A tryptophan, the only one in the protein, sits on a helix near one end of this binding site, a turn away from a tyrosine. The target is an ABC transporter C-terminal domain-containing protein from Acidithiobacillus, and the binder is an antibody Fv.

Target sequence: MSYKETQELATLPVQIEALEKEQGEIAATLALPETYQNPERLREMQARADTVSTSLTKAYGRWESLEEKAAALAADS

Starting heavy and light chains: VH: QVQLVQSGAEVKKPGASVKVSCKASGYTFKTSHMHWVRQAPGQGLEWIGEFKPLLGTPNYNEKFKSKATMTVDTSTNTAYMELSSLRSEDTAVYYCASDERLLSGRALDYWGQGTLVTVSS VL: DIQMTQSPSSLSASVGDRVTITCSASSSVIYLYWYQQKPGKAPKLLIYDTSKLQSGVPSRFSGSGSGTDYTFTISSLQPEDIATYYCQQNFALPWTFGQGTKVEIK

Predicted complex (target, then binder):
Amino acid sequence: MSYKETQELATLPVQIEALEKEQGEIAATLALPETYQNPERLREMQARADTVSTSLTKAYGRWESLEEKAAALAADS
Amino acid sequence: QVQLVQSGAEVKKPGASVKVSCKASGYTFKTSHMHWVRQAPGQGLEWIGEFKPLLGTPNYNEKFKSKATMTVDTSTNTAYMELSSLRSEDTAVYYCASDERLLSGRALDYWGQGTLVTVSS
Amino acid sequence: DIQMTQSPSSLSASVGDRVTITCSASSSVIYLYWYQQKPGKAPKLLIYDTSKLQSGVPSRFSGSGSGTDYTFTISSLQPEDIATYYCQQNFALPWTFGQGTKVEIK
Repeated sequence: MSYKETQELATLPVQIEALEKEQGEIAATLALPETYQNPERLREMQARADTVSTSLTKAYGRWESLEEKAAALAADS
Repeated sequence: QVQLVQSGAEVKKPGASVKVSCKASGYTFKTSHMHWVRQAPGQGLEWIGEFKPLLGTPNYNEKFKSKATMTVDTSTNTAYMELSSLRSEDTAVYYCASDERLLSGRALDYWGQGTLVTVSS
Repeated sequence: DIQMTQSPSSLSASVGDRVTITCSASSSVIYLYWYQQKPGKAPKLLIYDTSKLQSGVPSRFSGSGSGTDYTFTISSLQPEDIATYYCQQNFALPWTFGQGTKVEIK
């Protein structure tokens, strides 16, 4: 693996953890009855939830790809 | 090919503990999360929690936080769930399940065969 | 906890019928998941991210919806589709399943 890929692999778990924490915060907000009394806030939270879900999908996919590459290179050495 | 192979059925008395194992093969254990789901006889599915091997931490359903303890052994790719202070209402089939190695969206697409735990006096 | 309510709880249909199951969440979720469980077997993932078919799943299965209201459809029921179907959300902890819908052949 390249130096850049090795650094990316090291940071992805931290990035994923941060995104999962944000998803939990959004879920908590969407569970509050007062959120549904404010249409602008509801729309904002749903949009952020969609963005976080998309970012998690990309981050997990990239993480799995880099871990597979690292495992393949270790088996060859 | 992904496989999750669970330990065999257990019969326990109230107050005892049981430890169910789930041995994984055919995928990258480190980047997948291991989940535990139970199903009481004739009932639906109930999520117990997940373990994130890379972080070494579980997330429990609060309902089960004092009942279940989830651990992993990454050297053997084996997940464990211990149930303590068993009661008759803990009688259920317990499944381990993991997400697909390359799947985004974190679905439960690989399941063990289930372990029946029967608690009777 | 987000409550997931499926409708109907059970249904009986003929081979070739279109079958529809709904799943309602007590608060907004972003994606929904559908599982099939045959008697004596572990659940099997059919639909992920609301509408995407898992590998090897026949195209007669489909999913749709958004927000709190989701639908699962079998376009032409087959004898091997006798099972209980569960919806599931993974947006909020704890992850929760619907109560299940038992599908039988007349």

All structures and outcomes here are computational predictions, and none has been measured in an experiment. Residues are numbered sequentially along each chain. The starting design, which had no reliable pose on the target, served as the first reference, the best design so far against which each step was compared.

## Step 1: Two loops on two chains

Heavy T31->S / light F91->L was favored by the calculation and became the reference. A credible complex appeared, with heavy S31 in CDR-H1 hydrogen bonding to target E64 and light L91 in CDR-L3 resting against target A27 and L30. Both side chains were smaller and may have fitted more easily, though their effects could not be separated.

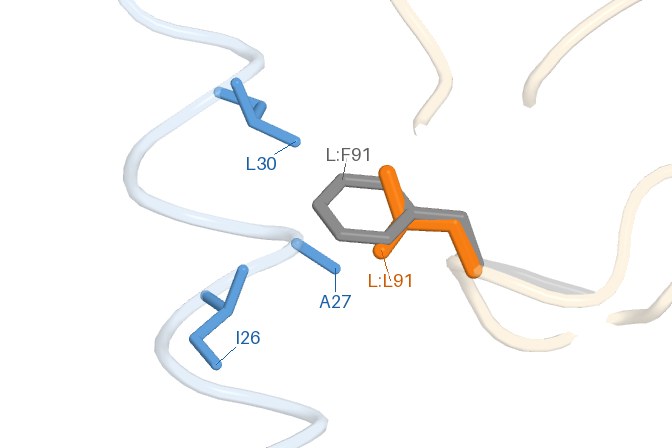
Light F91->L near target I26, A27 and L30, with the old binder laid onto the new pose; old side chains are gray, new ones orange and target residues blue. Here and below, any dashes link polar atoms that lie close in one sampled model; the discussion ignores those that don't recur across predictions.

## Step 2: The CDR-L1 tyrosine

The calculation strongly disfavored light Y31->I. The tyrosine had hydrogen bonded to target D50, and without it the model could no longer place the antibody reliably. Isoleucine is shorter and has no hydroxyl, so it probably offered the aspartate nothing.

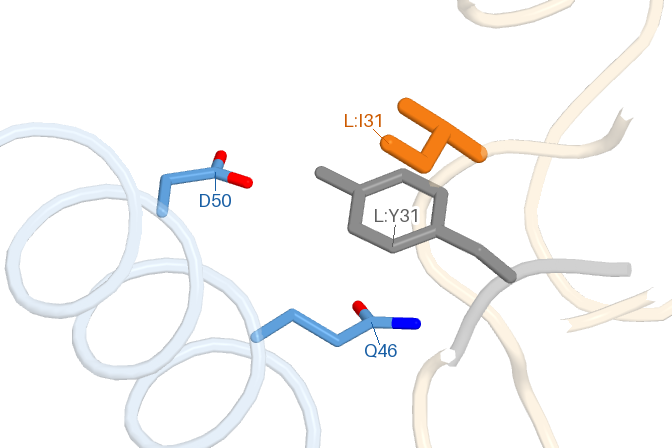
Light Y31->I beside target Q46 and D50.

## Step 3: Neighbors in CDR-H1

Heavy K30->M / S31->N was heavily disfavored. Heavy K30 had lain against target W63 while heavy S31 bonded to target E64, but the variant had no dependable pose. Lost charge or asparagine's extra bulk could have been responsible.

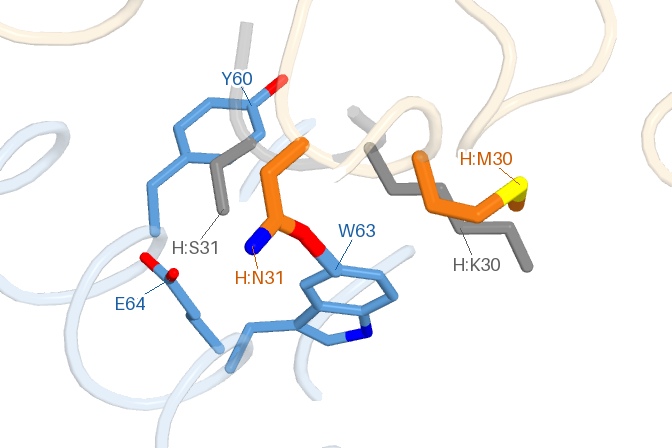
Heavy K30->M / S31->N with target Y60, W63 and E64.

## Step 4: CDR-H3 and CDR-L1

Heavy R106->F / light I30->L was favored, and both changes were kept. The CDR-H3 arginine had made no lasting contact, whereas phenylalanine settled against target L56, a natural hydrophobic partner. Light L30 touched target L30 and Q46, as the isoleucine had.

Elsewhere, heavy R101 moved its salt bridge from target E64 to E20, and heavy L102 met target Y60. The gain may therefore have reflected a wider adjustment of CDR-H3.

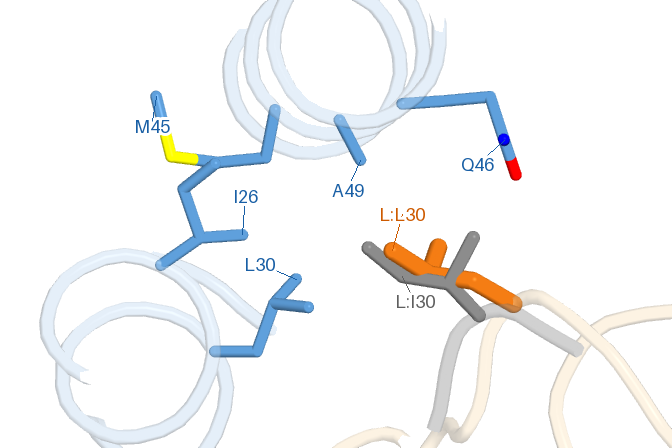
Light I30->L among target I26, L30, M45, Q46 and A49.

## Step 5: An isomer in CDR-H3

The calculation favored heavy L102->I, making it the new reference. Isoleucine kept the contact with target Y60 and added G61. Glycine leaves a hollow on a helix surface, which the differently branched side chain may have filled better. Heavy F106 also reached target S53, and light Y31 gained a hydrogen bond to the backbone of target A49.

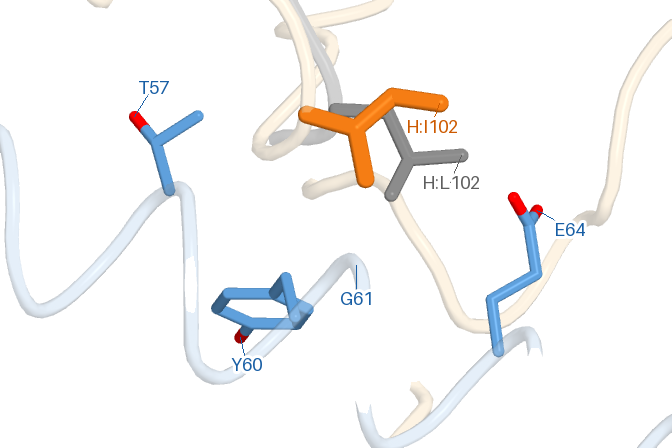
Heavy L102->I with target T57, Y60, G61 and E64.

## Step 6: Larger rings

Heavy L103->F / light Y31->W was sharply disfavored. Heavy L103 had only grazed target T57, but light Y31 had packed on target A49 and hydrogen bonded to D50 and to the backbone of both. No trustworthy pose remained. Given step 2, the tyrosine's loss was the likelier cause, since tryptophan cannot reproduce its hydroxyl geometry.

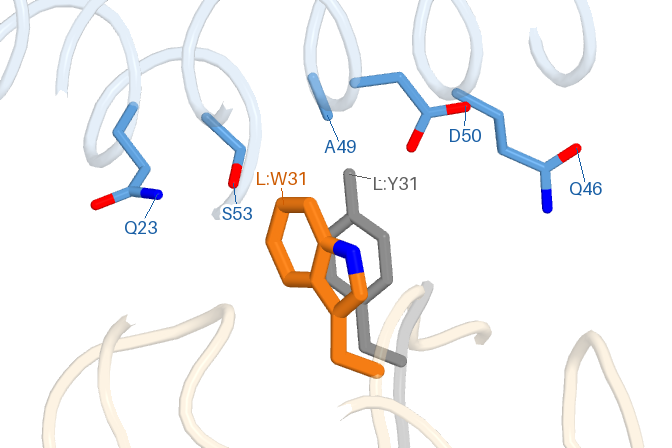
Light Y31->W near target Q23, Q46, A49, D50 and S53.

## Step 7: Two prolines in CDR-H2

Heavy P53->I / P58->T was favored by the calculation and carried forward. Neither position held a steady contact with the target before or after, yet heavy L55 now met target I16 and heavy I102 reached target E64. Proline restricts the backbone, so removing two may have let the loop settle differently.

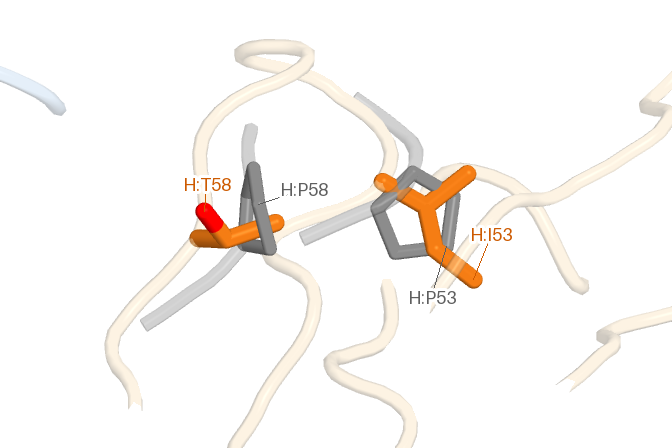
Heavy P53->I / P58->T, with no target residue close enough to draw.

## Step 8: Aromatics around the tryptophan

Heavy K30->F / L54->W was strongly disfavored. Heavy K30 had leaned on target W63, and heavy L54 had nestled among target P13, Y60 and W63. With both enlarged, the pose became uncertain. Crowding was plausible, particularly in the space the leucine had occupied.

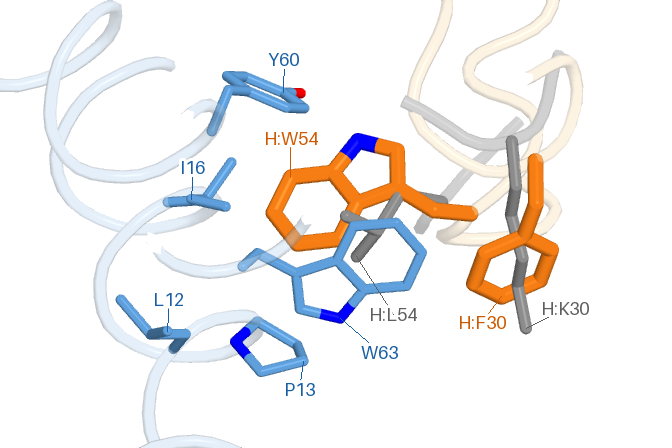
Heavy K30->F / L54->W laid onto the earlier pose, with target L12, P13, I16, Y60 and W63.

## Step 9: The start of CDR-H1

The calculation disfavored heavy T28->P / K30->Y. Heavy Y30 still touched target W63, so a ring could be accommodated there. Heavy P28 stayed against target E64 but lacked threonine's hydrogen bond, and heavy I102 lost its contact with that glutamate. Weaker engagement of E64 may have been the cost.

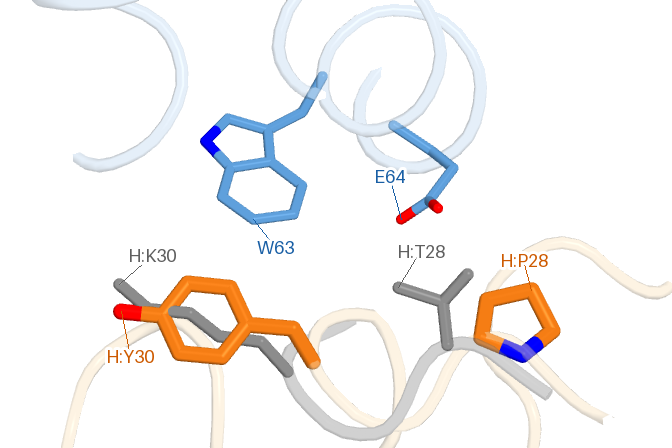
Heavy T28->P / K30->Y beside target W63 and E64.

## Step 10: A charge in CDR-H3

Heavy I102->D was disfavored by a wide margin. Isoleucine had covered target Y60, G61 and E64, while aspartate left no reliable pose. It probably both removed hydrophobic packing and brought a negative charge too close to the glutamate.

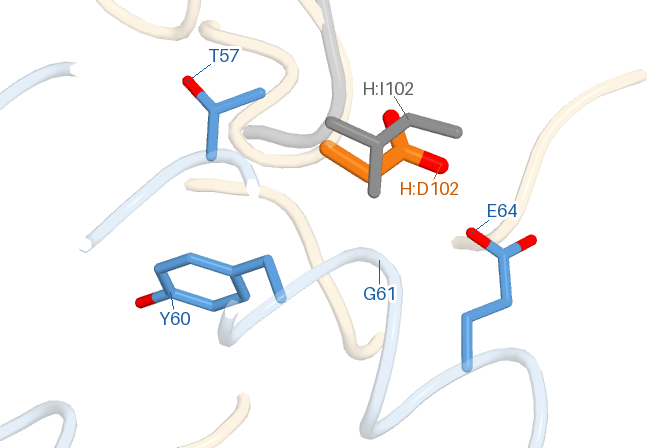
Heavy I102->D with target T57, Y60, G61 and E64.

## Step 11: A serine and an arginine

The calculation strongly disfavored heavy S31->M / R101->Q. Heavy S31 had touched target W63 and bonded to E64, and heavy R101 had paired with target E20 while lying against Y60. The variant could not be placed with confidence. Methionine cannot replace the hydroxyl and glutamine cannot form a salt bridge, so either loss might have sufficed.

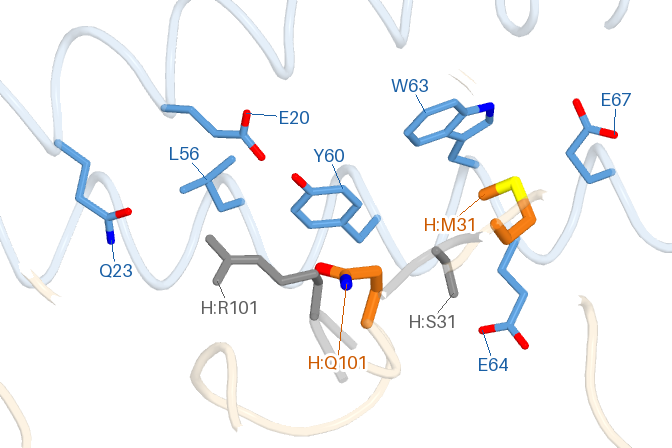
Heavy S31->M / R101->Q among target E20, Q23, L56, Y60, W63, E64 and E67.

## Step 12: Back to the starting light chain

Light L30->I / L91->F was heavily disfavored. Light I30 kept target Q46 but traded target L30 for A49, while light F91 added target I26 to A27 and L30. The backbone of light S28 also gained a hydrogen bond to target Y36.

However, light Y31 lost its packing on target A49 and its bond to the D50 backbone. The new contacts may have come at the price of dislodging that tyrosine.

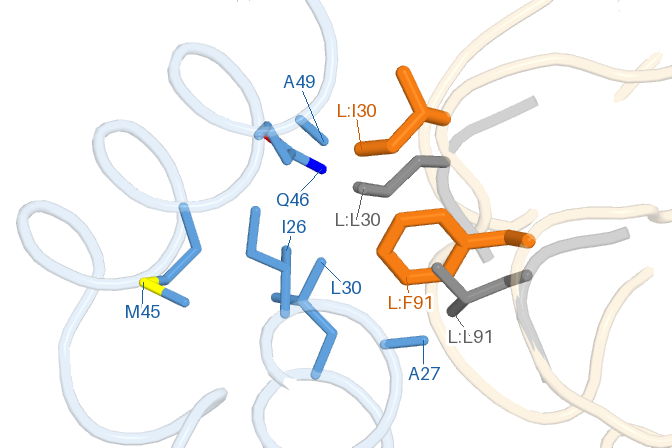
Light L30->I / L91->F with target I26, A27, L30, M45, Q46 and A49.

## Step 13: The first loop of each chain

Heavy T28->I / light L30->P was also strongly disfavored. Heavy I28 touched target E64 and E68 but gave up the hydrogen bond, and light P30 let go of target L30 and Q46. Light Y31 suffered the same losses as in step 12, and heavy L54 left target P13. Both ends of the interface seemed to have loosened.

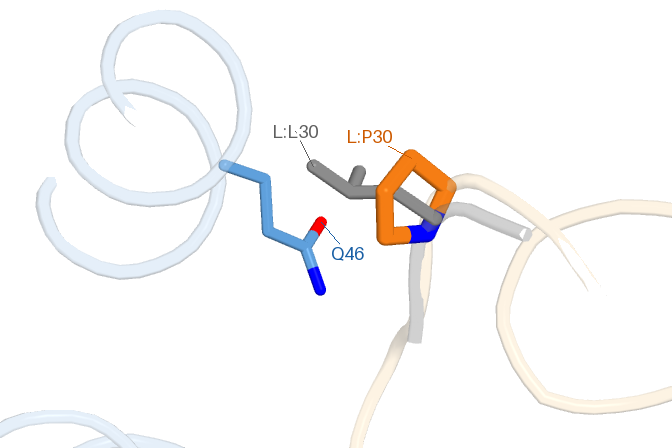
Light L30->P near target Q46, with the old binder laid onto the new pose.

## Step 14: A smaller side chain in CDR-H3

The calculation was essentially indifferent to heavy L103->S, so the reference stood. The faint contact with target T57 disappeared, heavy S31 gained packing on target E64, and heavy I102 lost target G61. The leucine apparently contributed little.

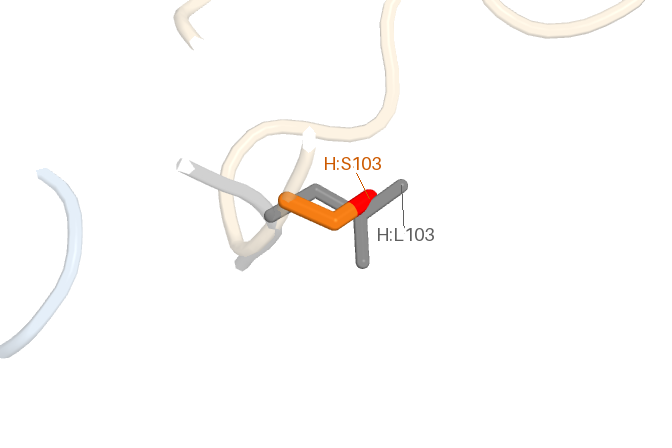
Heavy L103->S, with no target residue near enough to show.

## Step 15: Polar groups in CDR-L1

Light L30->N / Y31->F was disfavored. Light N30 bonded to the backbone of target Q46 but lost target L30. Light F31, lacking the hydroxyl, made neither of tyrosine's hydrogen bonds and only brushed target D50.

The heavy chain shifted too, gaining contacts with target I16, E20 and Q23 while losing one with P13 and hydrogen bonds to Y60 and E64. The pose survived, which suggested that a ring of this size preserved part of the fit.

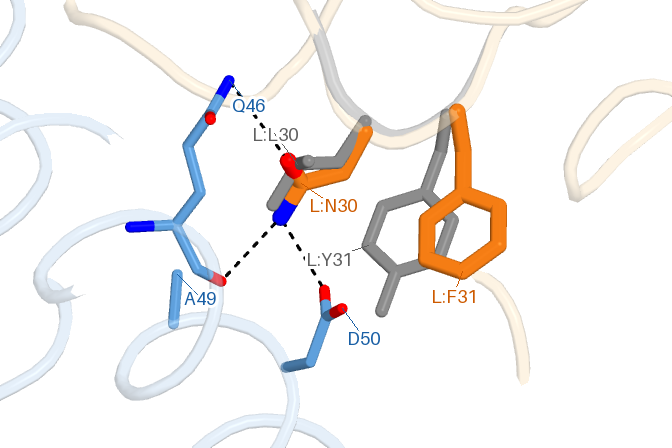
Light L30->N / Y31->F near target Q46, A49 and D50, with the old binder laid onto the new pose.

## Step 16: One added hydroxyl

Heavy F106->Y was strongly disfavored by the calculation. The ring kept target L56 but exchanged S53 for Q23. That modest shift did not explain so large a drop, although burying a hydroxyl without a partner could have contributed.

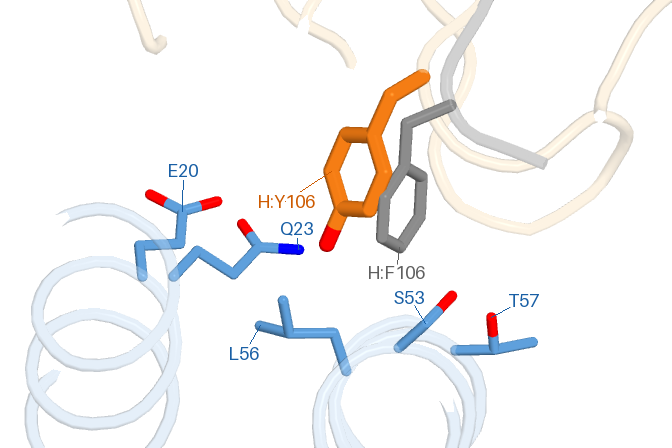
Heavy F106->Y among target E20, Q23, S53, L56 and T57.

## Step 17: Glycine and asparagine in CDR-H3

The calculation favored heavy S104->G / D109->N, and the pair was adopted. Neither original residue had steadily touched the target. Afterward, heavy G104 just grazed target T57 and heavy N109 remained out of contact. Greater loop freedom or one less negative charge near an acidic target might have helped, but the contacts did not say.

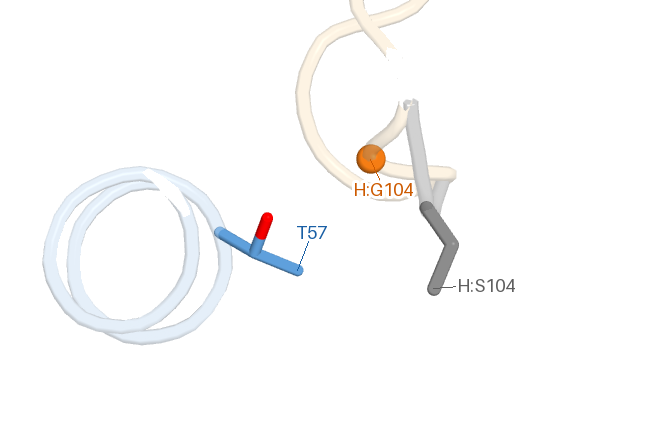
Heavy S104->G near target T57.

## What the target wants

Step 17 gave the best design overall, with a confidently modeled interface and a large predicted advantage over the start. It combined heavy T31->S / P53->I / P58->T / L102->I / S104->G / R106->F / D109->N with light I30->L / F91->L.

Final sequences: VH: QVQLVQSGAEVKKPGASVKVSCKASGYTFKSSHMHWVRQAPGQGLEWIGEFKILLGTTNYNEKFKSKATMTVDTSTNTAYMELSSLRSEDTAVYYCASDERILGGFALNYWGQGTLVTVSS VL: DIQMTQSPSSLSASVGDRVTITCSASSSVLYLYWYQQKPGKAPKLLIYDTSKLQSGVPSRFSGSGSGTDYTFTISSLQPEDIATYYCQQNLALPWTFGQGTKVEIK

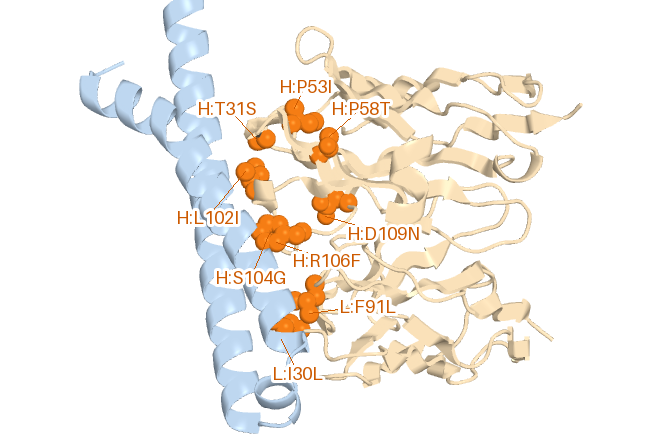
The final complex, with the target pale blue, the binder pale orange and side chains that differ from the start as orange spheres.

The predictions favored hydrogen bond donors and positive charges facing the target's acidic residues. Light Y31 served target D50, the small hydroxyl side chains of heavy T28 and S31 served E64, and heavy H33, K52 and R101 gathered around E20. Of these, only the tyrosine was tested alone.

Between those polar contacts, the models preferred closely fitted hydrophobic groups: heavy I102 over target Y60 and G61, heavy F106 on target L56, and leucines at light 30 and 91 around target L30. Heavy L54 and L55 covered the patch around target P13, while heavy K30 and L54 flanked target W63. Away from direct contact, replacing the two CDR-H2 prolines was favored, and heavy 103 tolerated serine.

The calculations argued against replacing light Y31, putting an acid at heavy 102 or adding a hydroxyl at heavy 106. With less certainty, because the changes came in pairs, they also discouraged larger residues at heavy 31 and 54 and the loss of heavy T28, K30 or R101.